User: The target is a DUF3597 domain-containing protein from Pseudomonadota: MDVVGKLEDLAARHPEKLNWKTSIVDLLKLLDLDSSPQARKELAGELGCPPEKMGDSAQMNTWLHKAVLQKLAENGGNVPPELLH

The starting design is a nanobody: EVQLVESGGGLVQPGRSLTLSCAASGFKVVFASVGWYRQAPGKQRELVAAIFILGIEYADSVKGRFTISRDNAKNSIYLQMNSLRPEDTALYYCAARDKDTGRTYWGQGTQVTVSS

Computed backbone of the complex, before any changes:
């Protein structure tokens, strides 16, 4: 089972419908993590978000979504390239 | 700074149960390979159970008796130990592996003693 397959299993069992493939908020909810704006900023900093992206929440969120998926892939296998935009 | 703090060890009779807890800080357990190791006196440290996003691994000697779990919101992992035997007596360590750096982080250990 790859990372996408595991995340799909989690999503199928989640009481909310979560658009985790496109939304960082929903991805963090799926992982049972704080998805608030401040928590996203803190996590982005922890994962190494470039400073120039930290000041624009859209750029930060796009970077963070990719970074979280990449982090999971490092511990769980491959993620399809189309999810890493 | 990464910290792992174990709790829940103690003295129990054979056939009884214990739950070990490990509270992590400085990283998110969901992003790591985390697990429990144990070391009995005079023996090498051995894997007991590990959990990561794709699955769970158990040592053969504990399968069917021990259950590892993860609580991402509390940033913690647990080891439910059922049907304990004297040979389960050991110092139990929580550990996390950072695959980016190859570093392994260890807790201080919690003693489990199974004796009549």
């Amino acid at each position: 089972m790859d990372v996408v397959g595991k995340l799909e299993d989690l999503a199928a069992r989640h009481p909310e419908k979560l658009n985790w493939k496109t939304s960082i908020v929903d991805l963090l909810k799926l992982l049972d993590l704080d998805s608030s704006p401040q928590a996203r900023k803190e996590l982005a900093g922890e994962l190494g978000c470039p400073p120039e992206k930290m000041g624009d929440s859209a750029q930060m969120n796009t970077w963070l979504h990719k970074a979280v998926l990449q982090k999971l892939a490092e511990n769980g296998g491959n993620v399809p390239p189309e999810l890493l935009h | 700074e990464v910290q792992l703090v174990e709790s829940g060890g103690g003295l129990v009779q054979p056939g009884r149960s214990l739950t070990l807890s490990c509270a992590a800080s400085g990283f998110k357990v969901v992003f790591a390979s985390v697990g429990w190791y144990r070391q009995a006196p005079g023996k090498q440290r051995e894997l007991v159970a590990a959990i990561f996003i794709l699955g769970i691994e158990y040592a053969d000697s504990v399968k069917g008796r021990f259950t590892i779990s993860r609580d991402n919101a509390k940033n913690s992992i647990y080891l439910q130990m059922n049907s304990l035997r004297p040979e389960d007596t050991a110092l139990y360590y929580c550990a996390a592996r950072d695959k980016d750096t190859g570093r392994t982080y260890w807790g201080q250990g919690t003693q489990v003693t199974v004796s009549s």

How does it sit?

Advisor: With each chain numbered sequentially, F31 in CDR1 rests against target V68, K71 and L72. In CDR2, I53 meets target K6 and L72, while L54 covers target M1, D2 and G76. D100 in CDR3 forms a salt bridge with target K71. All structures and binding effects here come from computation, not experiment.

User: What does K28N do in the first round?

Advisor: Predicted binding is weaker. K28 in CDR1 only grazes target L43 and E46, but its charge may complement that glutamate. The variant cannot be placed reliably.

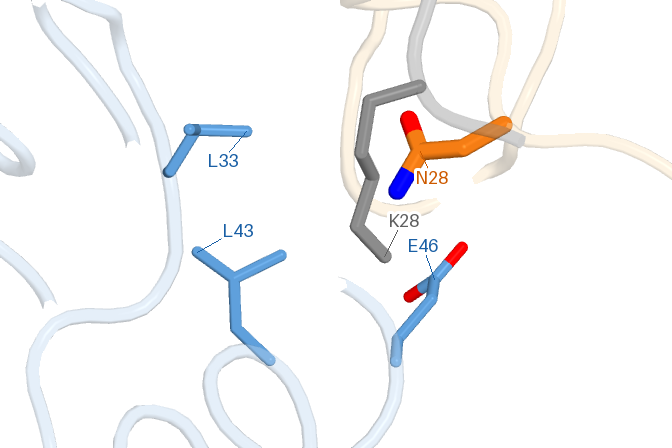
K28N near target L33, L43 and E46, with the old side chain gray, the new one orange and target residues blue. Each close-up shows one of several predicted models, with close polar atoms joined by dashes; a bond that most other predictions lack is treated as absent in the text.

User: And F52L?

Advisor: Predicted affinity falls sharply. F52 in CDR2 just brushes target N75, and the variant has no dependable pose, so the contacts leave the drop unexplained.

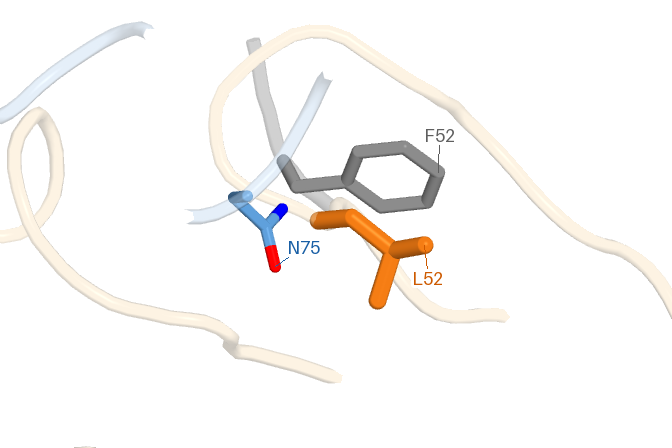
F52L beside target N75.

User: What about L54K?

Advisor: Predicted binding is about the same, so the start remains the current lead. Lysine keeps the contact with target G76 but gives up M1 and D2, suggesting those two contribute little.

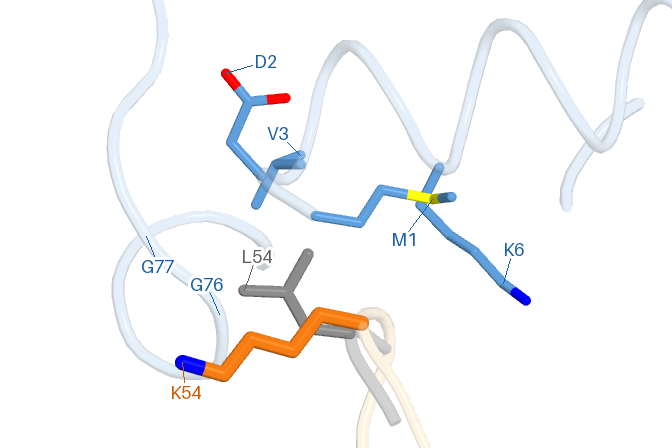
L54K with target M1, D2 and G76.

User: How does K28M fare?

Advisor: It is predicted to diminish binding. The pose is uncertain, but methionine is about as long as lysine and uncharged, so length alone seems insufficient near target E46.

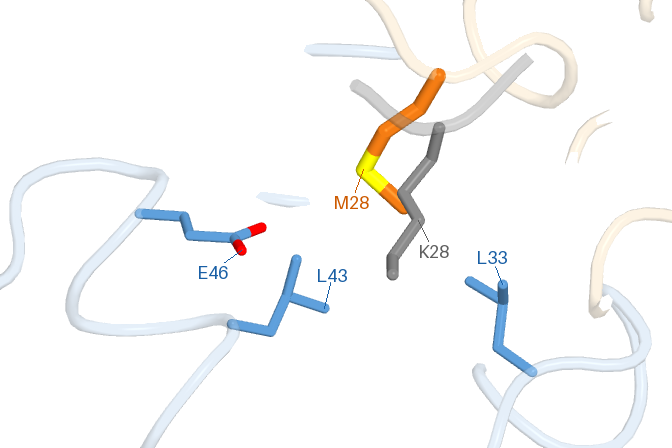
K28M near target L43 and E46.

User: And K28A?

Advisor: Predicted affinity decreases greatly, with no reliable pose. Alanine lacks both charge and reach toward target L43 and E46, which may explain the larger loss.

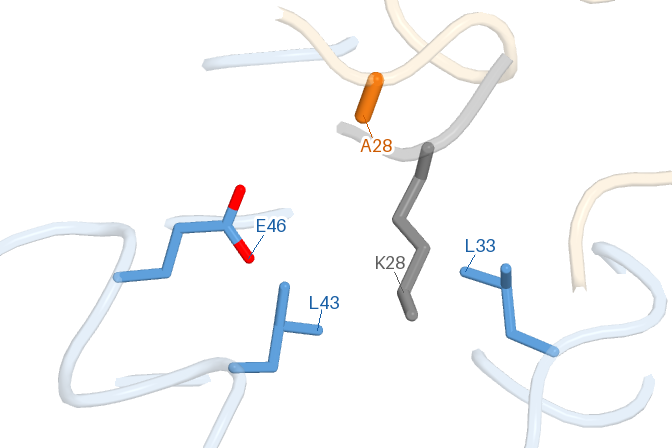
K28A near target L43 and E46.

User: What happens with V30N/R97K?

Advisor: Predicted binding is much weaker. V30 lightly touches target L31, L33 and L72, while R97 in CDR3 has no consistent partner. Polar asparagine may suit those leucines poorly, but the pose is unresolved and either mutation could be responsible.

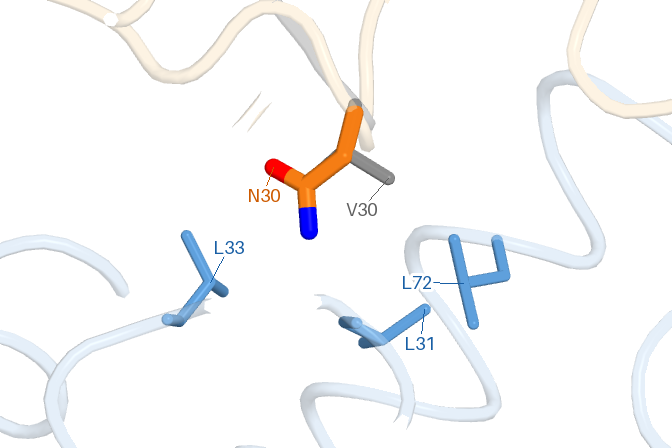
V30N laid onto the earlier pose, with target L31, L33 and L72.

User: What does I53F do?

Advisor: Predicted affinity rises sharply, making this the current lead. Isoleucine reaches only target K6 and L72, whereas phenylalanine adds V3, L7, L10 and L31. The larger ring probably fills a hydrophobic pocket between the target's helices, shielding their nonpolar side chains from water.

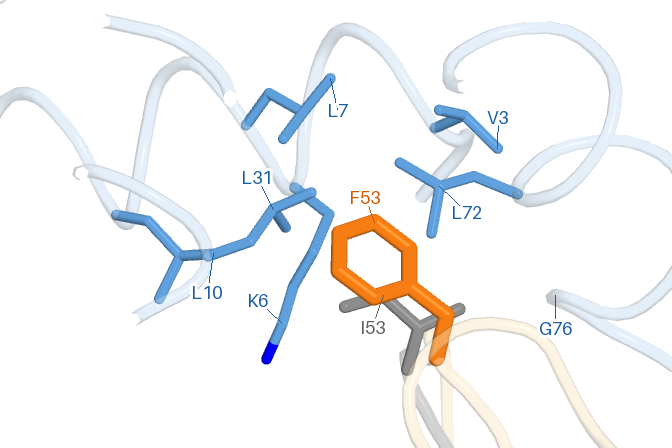
I53F among target V3, K6, L7, L10, L31 and L72.

User: And F31S/L54T on that design?

Advisor: Predicted binding is far weaker. In the current lead, F31 lies against target L33, L43, V68, K71 and L72, and L54 against target D2, V3, K6 and G76. Smaller, polar replacements plausibly sacrifice packing, though no trustworthy pose emerges and their effects cannot be separated.

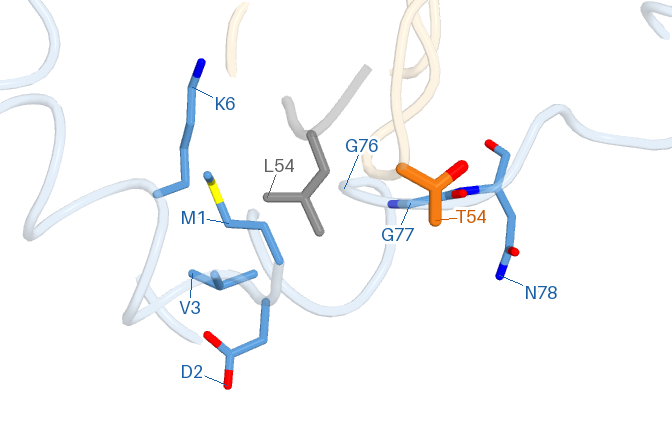
L54T laid onto the earlier pose, with target D2, V3, K6 and G76.

User: What about L54F?

Advisor: Predicted affinity falls steeply. The ring keeps leucine's partners and adds target M1, N75 and G77, but binder F53 loses target V3. Bulk here may disturb the neighboring ring, so more contact need not help.

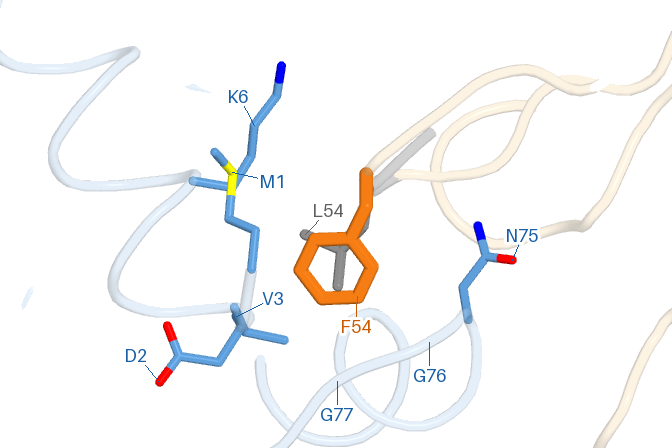
L54F with target M1, V3, N75 and G77.

User: How does K28N fare on the current lead?

Advisor: It is predicted to diminish binding greatly. Lysine packs against target L43, whereas asparagine only skims L33, L43 and E46, consistent with a need for reach and charge.

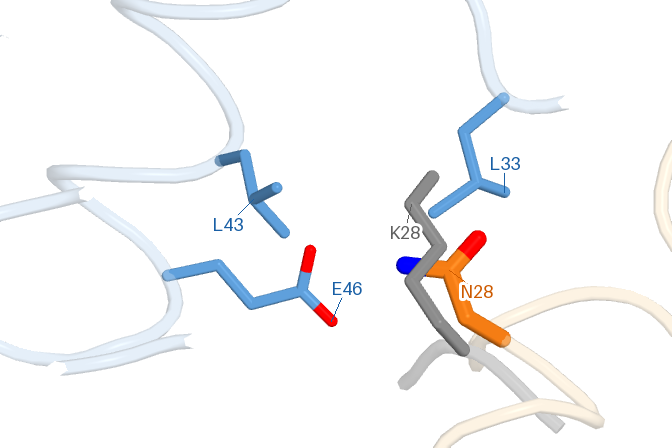
K28N beside target L33, L43 and E46.

User: And F27L/L54F?

Advisor: Predicted affinity decreases sharply. Binder position 27 loses its backbone hydrogen bond to target E46, and K99 loses its bond to the backbone of target E74. F54 gains a backbone bond with target G76, and D98 a salt bridge with target K71, apparently without compensating. L54F alone is already costly, so F27L's share is unclear.

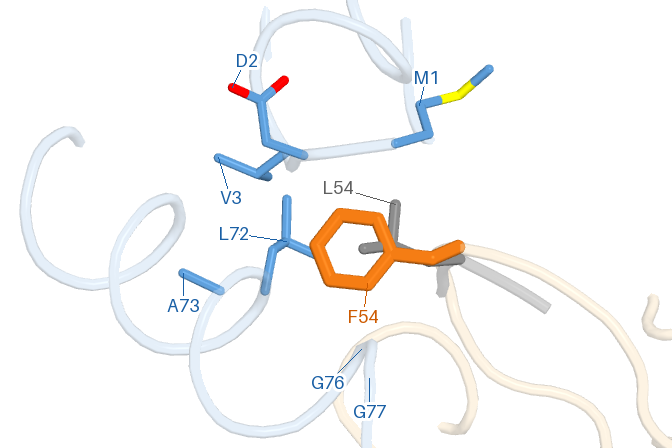
L54F with target M1, D2, V3, G76 and G77.

User: What does F27W/F31M do?

Advisor: Predicted binding is much weaker. The mutations could disrupt F27's backbone bond to target E46 or F31's packing around target V68 and L72, but without a credible pose the cause stays open.

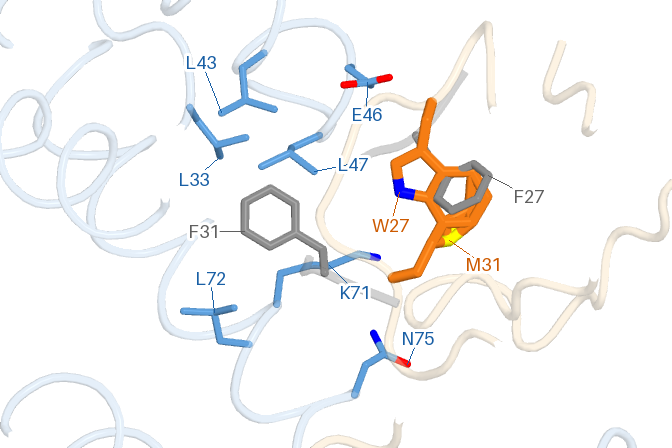
F27W/F31M laid onto the earlier pose, with target L43, E46, K71 and L72.

User: How about S33I/D100T?

Advisor: The pair is predicted to boost binding and joins the current lead. Serine hardly reaches target N75, while isoleucine packs against N75, V79 and L84. Framework Y37 and L47 also gain target L84, and L47 gains target P81. T100 trades the salt bridge with target K71 for a hydrogen bond to E74, removing a like-charge pairing with that glutamate. Wider hydrophobic coverage, less repulsion or both could be responsible.

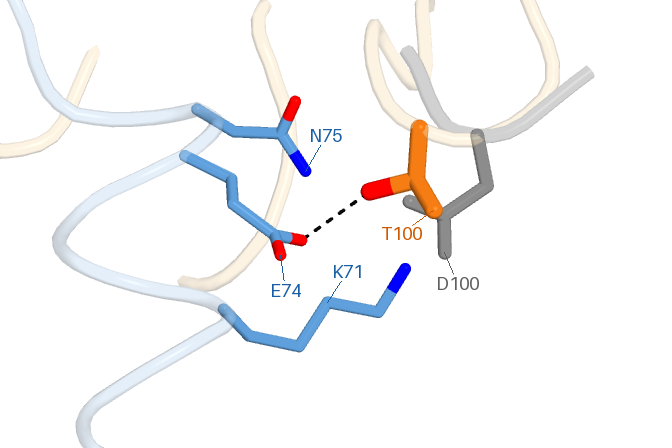
D100T with target K71, E74 and N75.

User: What if F53I restores the isoleucine?

Advisor: Predicted affinity falls a long way. Isoleucine keeps only target G76, losing V3, K6, L7, L10, L31 and L72. Binder I33 also loses target L84, and binder L47 loses target P81, suggesting that the ring steadies the wider interface.

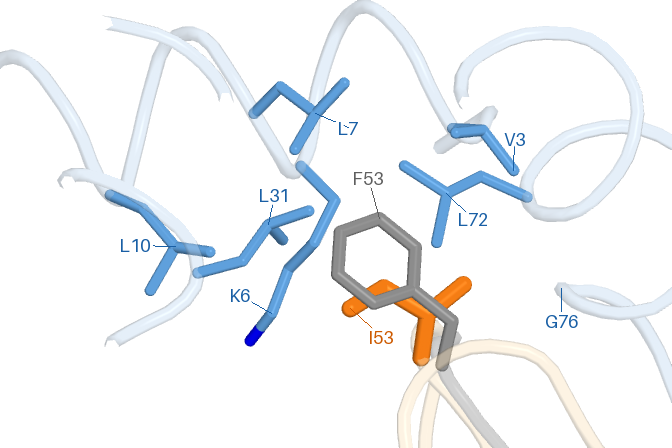
F53I among target V3, L7, L10, L72 and G76.

User: And L54F/K99S?

Advisor: Predicted binding is far weaker. Serine preserves lysine's hydrogen bonds to target E74 and N75, and F54 adds target M1. However, F53 again loses target V3, and framework contacts with target L84 loosen. This resembles L54F alone, though K99S may contribute.

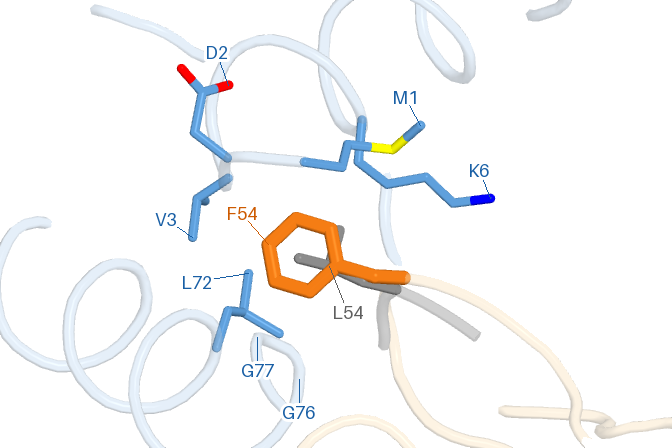
L54F near target M1, V3, K6 and G76.

User: What does F52S do?

Advisor: Predicted affinity is essentially unchanged, and the current lead stays. Phenylalanine lies along target G76, G77 and N78, while serine hydrogen-bonds to the G76 and G77 backbone. Those bonds may offset lost packing, an option leucine's side chain lacks.

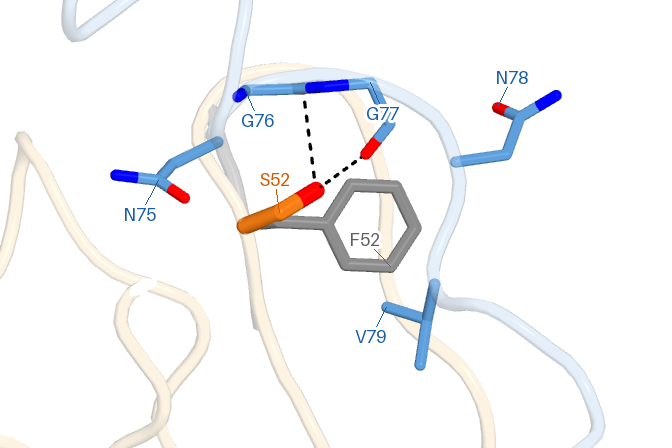
F52S beside target G76, G77 and N78.

User: And F31L?

Advisor: Predicted affinity increases, so this becomes the current lead. Leucine retains target K71, L72 and the backbone bond to N75, but leaves target L31, L33, L43 and V68. Binder K28 gains target L33. A smaller hydrophobic side chain may fit more comfortably, though the contacts alone do not explain the gain.

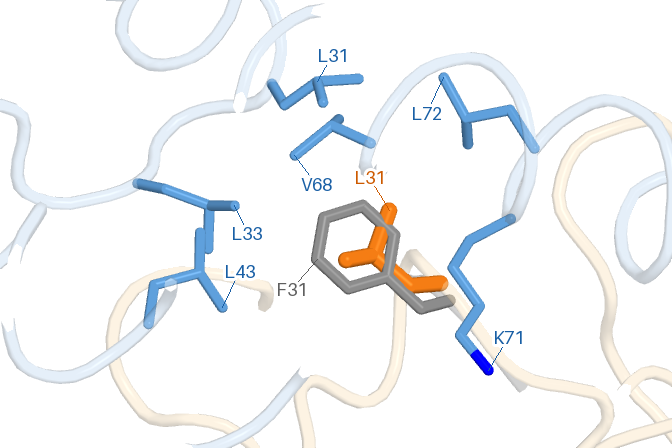
Binder F31L with target L33, V68, K71 and L72.

User: What about V30W?

Advisor: It is predicted to diminish binding severely. Valine rests on target L33, whereas tryptophan also reaches target L28, L31, L43 and V68, and the pose shifts. Binder K28, F53 and L54 lose target L33, L10 and D2, respectively. The bulky ring probably displaces the nanobody.

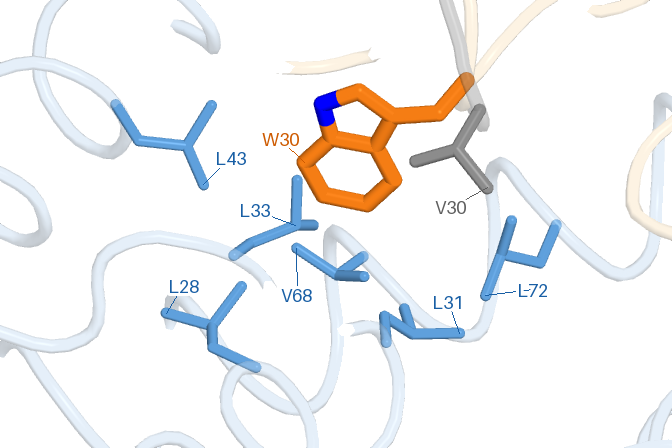
V30W among target L28, L31, L33, L43 and V68.

User: How does F52W/L54G fare?

Advisor: Predicted binding holds about level, so the pair is not kept. Tryptophan reaches target V79 and L84 and hydrogen-bonds to the G77 backbone. Glycine gives up leucine's packing but retains the backbone bond with target G76. Gains and losses may cancel.

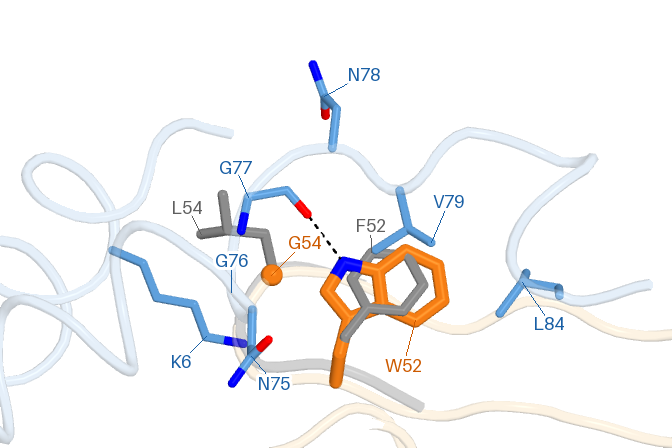
F52W/L54G with target G76, G77, V79 and L84.

User: Which design ranks highest overall?

Advisor: The one carrying F31L/S33I/I53F/D100T, whose predicted binding is far stronger than the start's: EVQLVESGGGLVQPGRSLTLSCAASGFKVVLAIVGWYRQAPGKQRELVAAIFFLGIEYADSVKGRFTISRDNAKNSIYLQMNSLRPEDTALYYCAARDKTTGRTYWGQGTQVTVSS

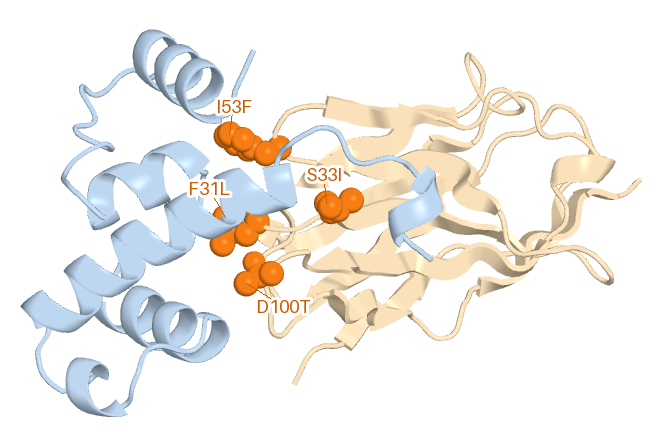
The final complex, with the target pale blue, the binder pale orange and side chains that differ from the start as orange spheres.

User: What does this target want from a binder?

Advisor: Above all, the predictions favor phenylalanine at binder position 53, set among target V3, L7, L10, L31 and L72. They prefer leucine at 31 against target K71 and L72, and lysine at 28, which in the final design forms a salt bridge with target E46. Hydrophobic I33, facing target V79 and L84, and neutral, polar T100, beside target E74, are favored as a pair.

Position 52 seems to accept an aromatic ring or a small hydrogen-bond donor, but not leucine in the starting design. Position 54 tolerates lysine, or glycine alongside W52. The predictions argue against phenylalanine at 54, tryptophan at 30 and uncharged replacements for K28: added bulk pays in the pocket at 53, but can be costly beside it.